A minibinder against a capsular biosynthesis protein

The binder covered a mixed surface on a capsular biosynthesis protein from Alphaproteobacteria. On one side lay a helix rich in nonpolar side chains, near the end of the target's chain, and the loop leading into it. Beside these, the start of the chain and several other segments contributed aromatic and charged groups.

Target sequence: MDPQGVRGFASIGAAGFDAGSQDPAQAQVFLQVLQARYVTGRISRYDQPEEVLDIPDRCIAVFLQSETYRKVGETCHLSMRHMIKALLARDDPRPIVVKPHPRDMDLDTYGWLAHQAKKDARLQVLPANIHDMLARADVVVTTNSAVGIEAMLHRVPVVLCGSADFHHICETVQSRDGMGARIARAEARKAAGDWPFEAYLRWFYGEMCLDPTAPDFIDRFIARVAAQGYDLL

Starting binder, 84 residues: MSLKEKKEKIYKILNELGFRFPPETPSKISDEKKKNEILDENAEELKKILEKKFGFSEDEKLIVKISLDKEEELIEFDIEVFSN

Structure prediction before any mutation:
């Protein structure tokens, strides 16, 4: 049995996050710089549509991801359909807005979503710009889409239905009947001010990501692989 | 260790652990040609470290290329090995 079930983000996902390790003023500036580029610019690492769609206010935003190539170690606690059904089973009148993956959705999945949307008026499937969706979202629900970490630029709490290397401050649903409790906890944490968006993004992007154009890239790369048991020196 | 075994171990270290790159900021948006030159310089330095670590002989060569996979948000390493 190969324990290598670790996704390619194992060093980040396995690391401990401590919000106290981050200077609050530096974390606030870090977030503001990213917001100026990505939120104000309505851009992402993925191409985003320029069209502005009519998105319901105070929605539950759902981001789907590619199912074509799952990497070793990815865990999906709920299938896409089980995630959507768990949301629809809740007695919550808020709109549920689903963004399909722009490149990797099969016709059966589109058909199923369209059918669910006809049966329940809360559910809408929109190929909207993620920043337009996030600006109106109360909470993000996703298996492990990287849009979940971009949600933190908008200070939107994140609920995961699978493993992600940005999991440290997210709520994670382990089973369908846990969806409601995890959403409620995520929202309560945001309302109480217990969601360290700025500190997390500075730690995650500023310390844990590696910039291959930075003058210290090689030193940091060597240190990172050494932490994983590979001594290159 | 055979050249094939060296390539397999190097590939594992470079690509199977997975390394995210940070998002671009306005102050970091720069000339694409200059960015690629820096990637090439870092790839050359990494190649030398790996050749030393894995004991590449004078007849053996390692080529490393660094690129950014924006869809997967990962640093991508292309490698080749060969002998004269």
């Amino acid at each position: 049995m190969d324990p290598q079930g670790v996704r390619g983000f194992a060093s980040i996902g396995a690391a401990g996050f401590d919000a106290g390790s981050q200077d609050p003023a530096q974390a606030q500036v870090f977030l503001q710089v990213l917001q100026a580029r990505y939120v104000t610019g309505r851009i992402s690492r993925y191409d985003q549509p320029e069209e502005v769609l009519d998105i319901p206010d105070r929605c539950i935003a759902v981001f789907l991801q590619s199912e074509t190539y799952r990497k070793v170690g990815e865990t999906c606690h709920l299938s896409m359909r089980h995630m959507i059904k768990a949301l629809l089973a809740r007695d919550d009148p808020r709109p549920i807005v689903v963004k399909p993956h722009p490149r990797d959705m099969d016709l059966d999945t589109y058909g199923w979503l369209a059918h669910q949307a006809k049966k329940d008026a809360r559910l809408q499937v929109l190929p909207a710009n993620i920043h337009d969706m996030l600006a109106r979202a109360d909470v993000v629900v996703t298996t492990n889409s990287a849009v979940g970490i971009e949600a933190m630029l908008h200070r939107v709490p994140v609920v995961l239905c699978g493993s992600a290397d940005f999991h440290h401050i997210c709520e994670t649903v382990q089973s369908r009947d846990g969806m409601g409790a995890r959403i409620a906890r995520a929202e309560a944490r945001k309302a109480a001010g217990d969601w360290p968006f700025e500190a997390y993004l500075r730690w995650f992007y500023g310390e844990m990501c590696l910039d291959p154009t930075a003058p210290d890239f090689i030193d940091r790369f060597i240190a990172r692989v050494a932490a994983q048991g590979y001594d290159l020196l | 260790m055979s050249l094939k075994e060296k390539k397999e171990k190097i590939y594992k270290i470079l690509n199977e652990l997975g390394f995210r790159f940070p998002p671009e900021t306005p102050s970091k948006i720069s000339d694409e040609k200059k960015k690629n030159e820096i990637l090439d310089e870092n790839a050359e330095e990494l190649k030398k470290i790996l050749e030393k670590k894995f004991g590449f002989s004078e007849d053996e060569k390692l080529i490393v290329k660094i690129s950014l996979d924006k869809e997967e948000e990962l640093i991508e390493f292309d490698i080749e090995v060969f002998s004269n």

At the outset, the binder's first two helices and its Phe19 lay against the target's nonpolar helix, around Phe221. Binder Arg20 reached toward target Asp165, and the loop after it ran past target Arg37 and Tyr38. All structures and outcomes here were computed, with each design judged at its predicted interface, and none was measured. Each variant was built on the current lead and compared with it. Changes always refer to binder positions.

Variant 1. Given F21Y and S27D, the binder was predicted to bind the target better. Phe21, in the first strand, had rested against target Arg45 and hydrogen-bonded to it through the backbone, whereas Tyr21 only grazed target Cys209, Leu210 and Pro212. Loop residue Ser27 had no steady partner, but Asp27 formed a salt bridge with target Arg37 as binder Glu24 gave one up. Binder Thr25 also gained a hydrogen bond to target Asp211. The loop may have found a better fit, though neither change was tested alone. This became the current lead.

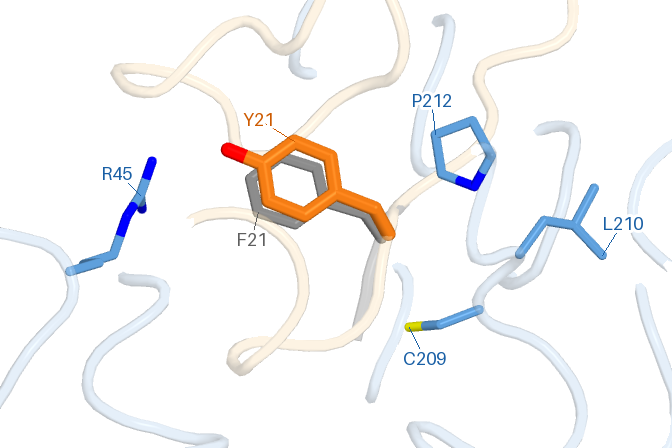
F21Y beside target Arg45, Cys209, Leu210 and Pro212, with the old side chain gray, the new one orange and target residues blue. Only one of the repeated predictions is pictured each time, with dashes for its possible hydrogen bonds; the text counts only contacts that most of the models share.

Variant 2. For I49T with E73G, the prediction was better binding. In the second helix, Ile49 had leaned on target Leu232, while the smaller Thr49 just brushed it and Ile222. In the third strand, Gly73 gave up most of Glu73's contact with target Arg45. These losses do not explain a gain, but elsewhere binder Ile13 reached target Phe221 and binder Leu17 made a backbone hydrogen bond with target Ala10, suggesting a small resettling. Both changes were carried into the new lead.

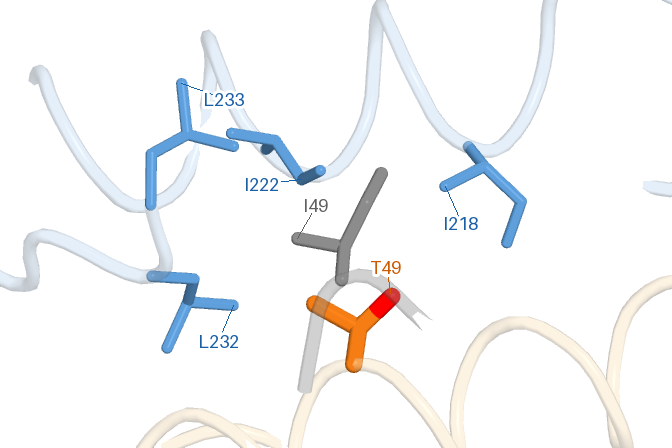
I49T with target Ile218, Ile222, Leu232 and Leu233.

Variant 3. The thing to know about R20V with K70W was that it greatly weakened the predicted interaction. From the first strand, Arg20 had lain against target Ile12, Ile149 and Phe204 and formed a salt bridge with Asp165. Val20 kept the backbone hydrogen bond to target Leu210 but lost Ile149, Phe204 and Asp165. In a loop, Trp70 rested on target Arg45, replacing Lys70's backbone hydrogen bond. Losing arginine's reach and charge was a likely cause, although the tryptophan may have contributed. The lead stood.

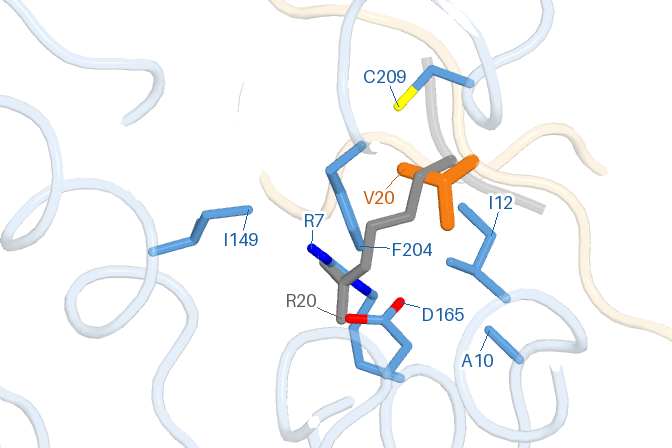
R20V among target residues including Ile12, Ile149, Asp165 and Phe204.

Variant 4. With L74V and F77I, both in the third strand, the binder was expected to bind about as before. Leu74 had scarcely reached target Arg7, and Val74 had no steady partner. Ile77 met target Phe221 just as Phe77 had, suggesting that this nonpolar contact did not require a ring. Neither change was kept.

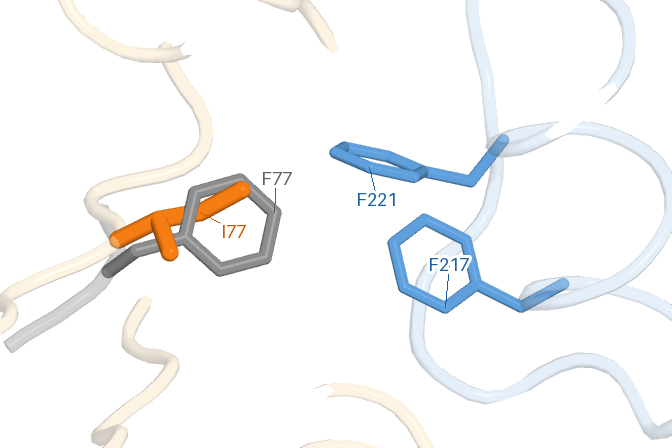
F77I beside target Phe217 and Phe221.

Variant 5. For K12F with T25V, the computed verdict was no real difference. In the first helix, Phe12 lay against target Tyr230 as Lys12 had. Valine resembles threonine in shape but lacks its hydroxyl, and Val25 stayed against target Asp211 while losing the hydrogen bond. That bond therefore seemed dispensable, unless the phenylalanine made up for it. The lead was unchanged.

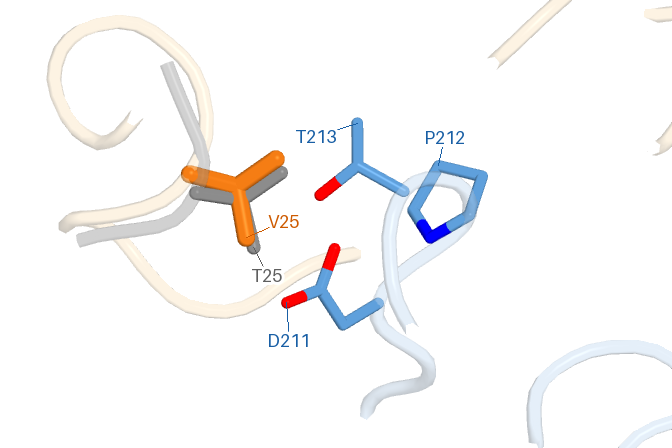
T25V with target Asp211, Pro212 and Thr213.

Variant 6. Together, E71Q and L74K left the predicted interaction about the same. In its loop, Gln71 preserved Glu71's hydrogen bond to target His101 and reached Arg45 and Tyr46, but, being neutral, lost the salt bridge to Arg103. Binder Lys74 turned a marginal position into a salt bridge with target Glu74. The exchanges may have balanced, or such charge pairs may have been worth little, as is common where water competes. Neither change was adopted.

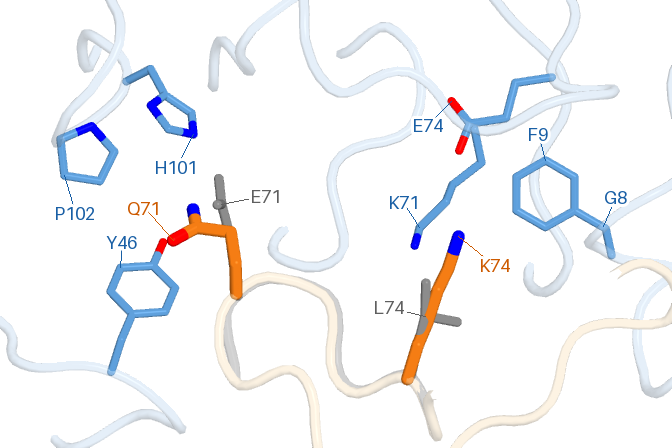
E71Q and L74K with target residues including Tyr46, Lys71, Glu74 and His101.

Variant 7. Carrying N15D and I66L, the binder was predicted to bind no differently. In the first helix, Asn15 had skimmed target Arg7, and Asp15 came only faintly into contact with target Lys71. In the second strand, Leu66 sat more fully against target Pro212 and Phe217 than Ile66 had. That closer fit brought no net gain, and the lead stayed.

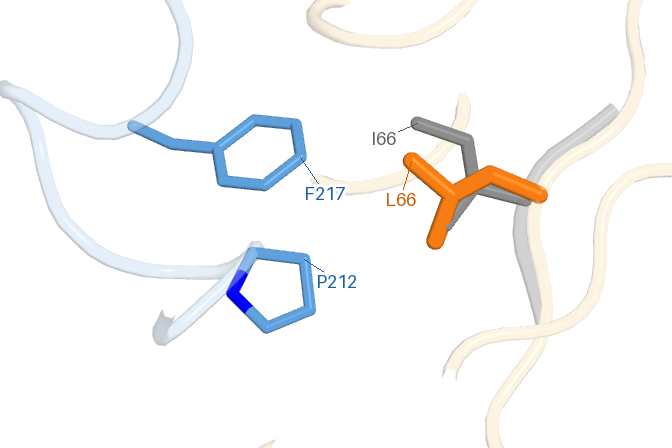
I66L beside target Pro212 and Phe217.

Variant 8. For L46I with I75L, the forecast was essentially equal binding. In the second helix, Ile46 kept Leu46's contact with target Phe221 and added Phe217 and Ile218. In the third strand, Leu75 stayed on target Pro212 but exchanged Leu210 for Phe217. Both changes preserved size and nonpolar character, which probably mattered more than the exact branching. They were not carried forward.

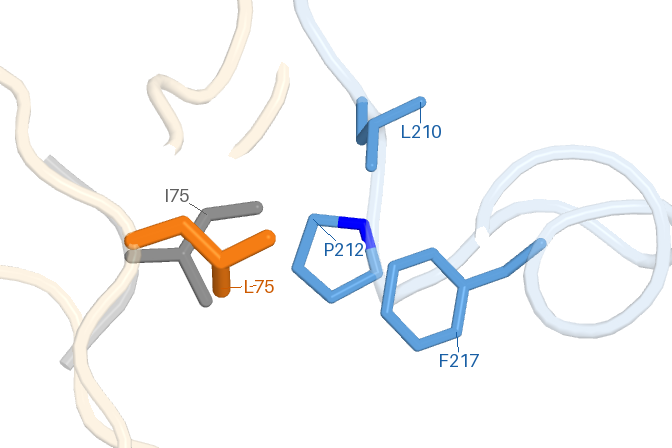
I75L with target Leu210, Pro212 and Phe217.

Variant 9. The combination of P22W and E72Y, both in loops, weakened the modelled interaction. Pro22 had sat against target Cys209 and Asp211, whereas Trp22 reached toward Phe30 and Tyr205 and made a backbone hydrogen bond with Leu210. Tyr72 lay on target Arg7, abandoning Glu72's hydrogen bond to the backbone of Ala146. Binder Arg20 also lost target Ile149 and came close to the like-charged Arg45. The large rings may have disturbed the arginine's setting, though the blame could not be divided. The lead held.

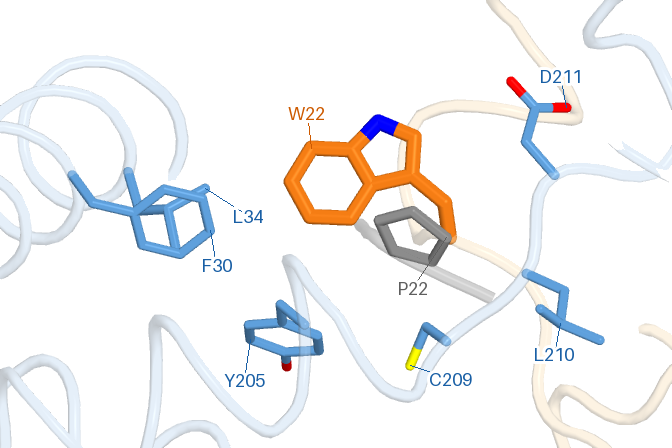
P22W among target residues including Phe30, Tyr205, Cys209 and Asp211.

Variant 10. Given R20N and T25Y, the binder was expected to bind worse. Asn20 still touched target Ile12 and hydrogen-bonded to Asp165, but it offered no salt bridge and no longer lay against Ile149 or Phe204. Tyr25 left target Asp211 and only brushed Arg37. Since losing Thr25's hydrogen bond had been tolerated in variant 5, the shorter, neutral residue at position 20 was the stronger suspect. Both changes were dropped.

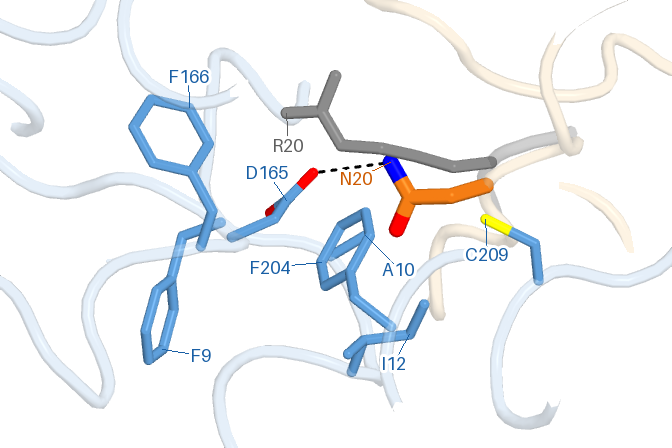
R20N with target residues including Ile12, Asp165 and Phe204.

Variant 11. For N15Y with E72S, the prediction was little difference. Tyr15 replaced a faint contact with target Arg7 by lying against Gln4 and forming a backbone hydrogen bond with Gly8. Ser72 lost Glu72's hydrogen bond to target Ala146 and made only glancing contacts. That bond appeared nonessential, which pointed away from its loss as the main trouble in variant 9. The lead remained.

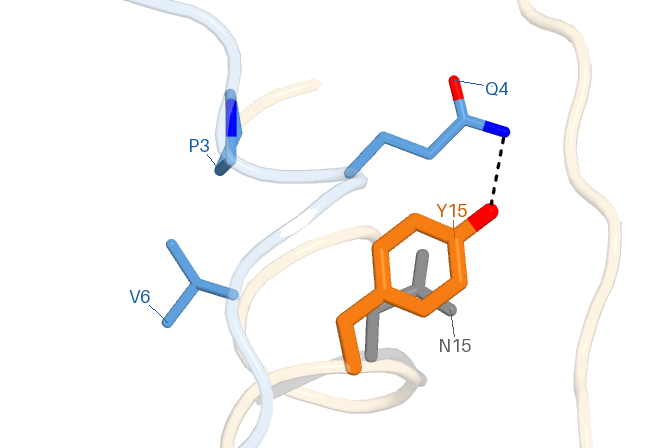
N15Y beside target Pro3, Gln4 and Val6.

Variant 12. Making I38E and K70D together had no clear effect on the predicted interaction. In the second helix, Glu38 touched target Thr213 as Ile38 had, so the site seemed to accept a charged residue. Asp70 rested against target Arg45 in place of Lys70's backbone hydrogen bond, but formed no salt bridge despite the complementary charge. Neither change was retained.

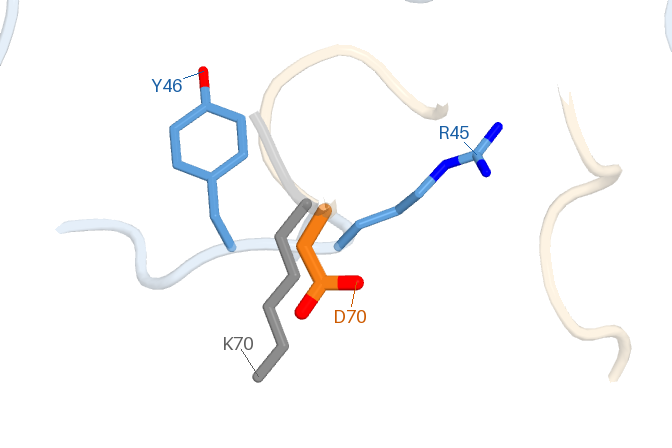
K70D with target Arg45 and Tyr46.

Variant 13. With E24D and N42D, the binder was expected to bind much as the current lead did. Loop residue Glu24 had hydrogen-bonded through its backbone to target Tyr38, which Asp24 merely grazed. In the second helix, Asp42 stayed against target Phe217 but lost Asn42's hydrogen bond to the Pro212 backbone, since aspartate lacks the donating amide. A new hydrogen bond from binder Asp27 to target Tyr38 may have compensated. The lead stood.

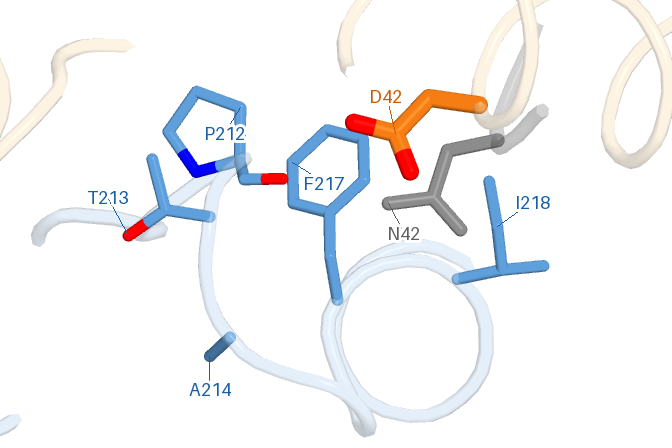
N42D among target residues including Pro212, Thr213 and Phe217.

Variant 14. For E24K with L46I, the computed outcome was about even. Lys24 kept the backbone hydrogen bond to target Tyr38 and added a salt bridge with Asp211 and a hydrogen bond to Thr213. Binder Thr25 lost its hold on Asp211, however, so one partner may simply have displaced another. Ile46 again preserved the contact with target Phe221 and added Ile218. The pair was set aside.

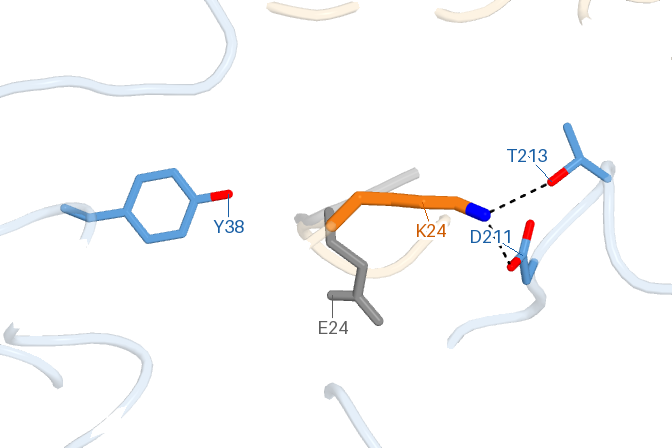
E24K with target Tyr38, Asp211 and Thr213.

Variant 15. Introducing R20L and L39M weakened the predicted interaction. Leu20 retained nonpolar contact with target Ile12 and Phe204 but lost Ile149 and the Asp165 salt bridge. In the second helix, Met39 met target Pro212 and Thr213 just as Leu39 had. With those contacts preserved, the likelier reading was that a nonpolar side chain could do only part of Arg20's job. The lead was kept.

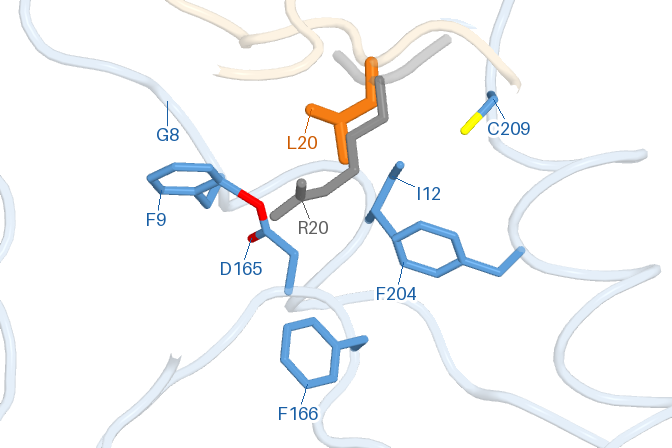
R20L among target residues including Ile12, Asp165 and Phe204.

Variant 16. Given L50I and F77M, the binder was predicted to bind about equally well. In the second helix, Ile50 drew back from target Leu232, on which Leu50 had rested. Met77 maintained the contact with target Phe221, again suggesting that different nonpolar shapes could serve there. Binder Arg20 lost some close contacts but kept its salt bridge. Neither change went forward.

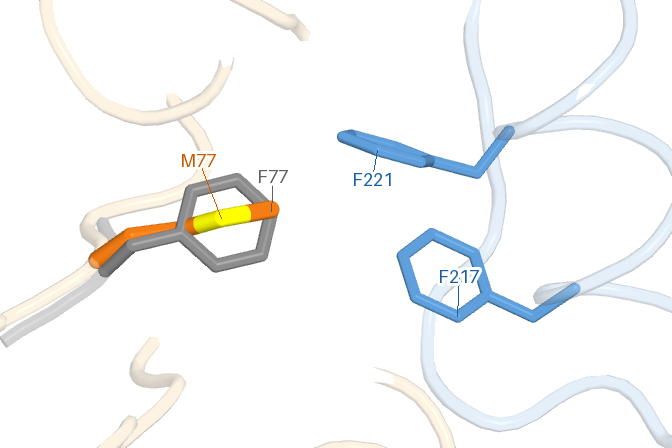
F77M beside target Phe217 and Phe221.

Variant 17. For R20W with P22M, the prediction was worse binding. Trp20 touched all the target residues that Arg20's side chain had, and added Arg45 and Ala146, but offered Asp165 only a neutral hydrogen bond. Met22 stayed by target Cys209 and exchanged Asp211 for Tyr38 and Tyr205. Bulk apparently could not replace charge, although removing the rigid proline might also have been costly. The lead did not change.

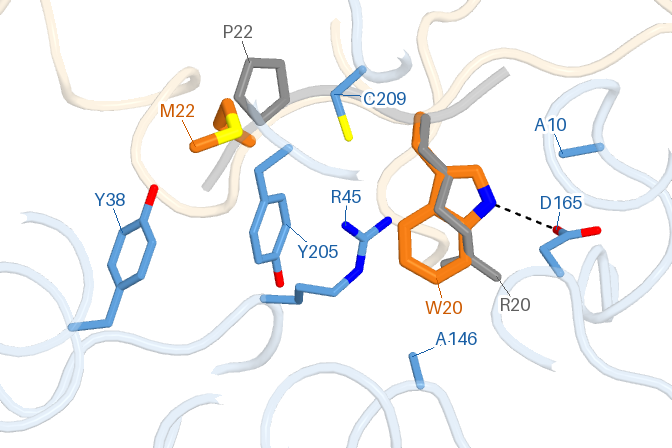
R20W and P22M with target residues including Tyr38, Arg45, Asp165 and Tyr205.

Variant 18. The pairing of P23L and L46K greatly weakened the predicted interaction. No reliable bound arrangement emerged, so the new contacts were unknown. Pro23 had nestled against target Tyr38 and Tyr205, with a backbone hydrogen bond to Tyr38, and leucine may have loosened that loop. Lys46 would have put a charge against target Phe221, where nonpolar leucine and isoleucine had both fitted. Either change could have been responsible, and both were discarded.

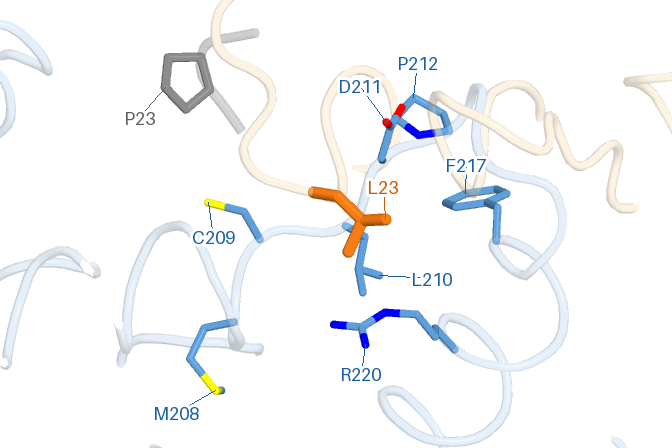
P23L, laid onto the earlier design's pose, with target residues including Cys209, Leu210, Asp211 and Pro212.

The best design overall was variant 2, carrying F21Y, S27D, I49T and E73G. It was predicted to bind far better than the starting binder, and its interface was modelled with confidence.

Final sequence: MSLKEKKEKIYKILNELGFRYPPETPDKISDEKKKNEILDENAEELKKTLEKKFGFSEDEKLIVKISLDKEEGLIEFDIEVFSN

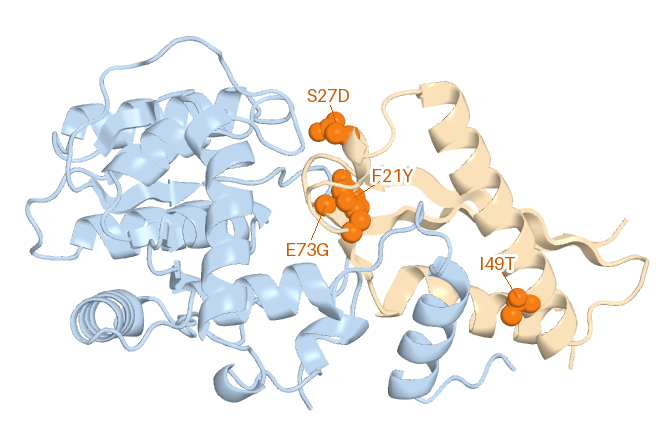
The whole final complex, with the target pale blue, the binder pale orange and the side chains that differ from the start as orange spheres.

For this target, the predictions most consistently favored arginine at binder position 20, with its long chain against target Ile12, Ile149 and Phe204 and its charge paired with Asp165. Every variant that replaced it lost that salt bridge and fared worse, though each carried a second change. Backbone hydrogen bonds from binder Leu17 to target Ala10 and Ser11, and from Arg20 to target Leu210, accompanied this anchor.

The predictions also favored nonpolar cover for the target surface around Leu210, Pro212, Phe221 and Val225. Binder Ile13, Leu14, Leu17, Phe19, Leu39, Leu46, Ile75 and Phe77 supplied it. The first four were never varied, while positions 46, 75 and 77 accepted other nonpolar shapes. The preferred design kept Pro22 and Pro23 and had an acidic residue at 27 facing target Arg37, Tyr21 beside target Arg45, and small residues at 49 and 73, although none of these was tested alone.

Extra polar contacts from positions 15, 24 and 74 brought no predicted net gain. The changes to avoid, on this paired evidence, were removing the charge at 20, replacing either proline with a larger side chain, and placing a charge at 46 against the target's nonpolar helix.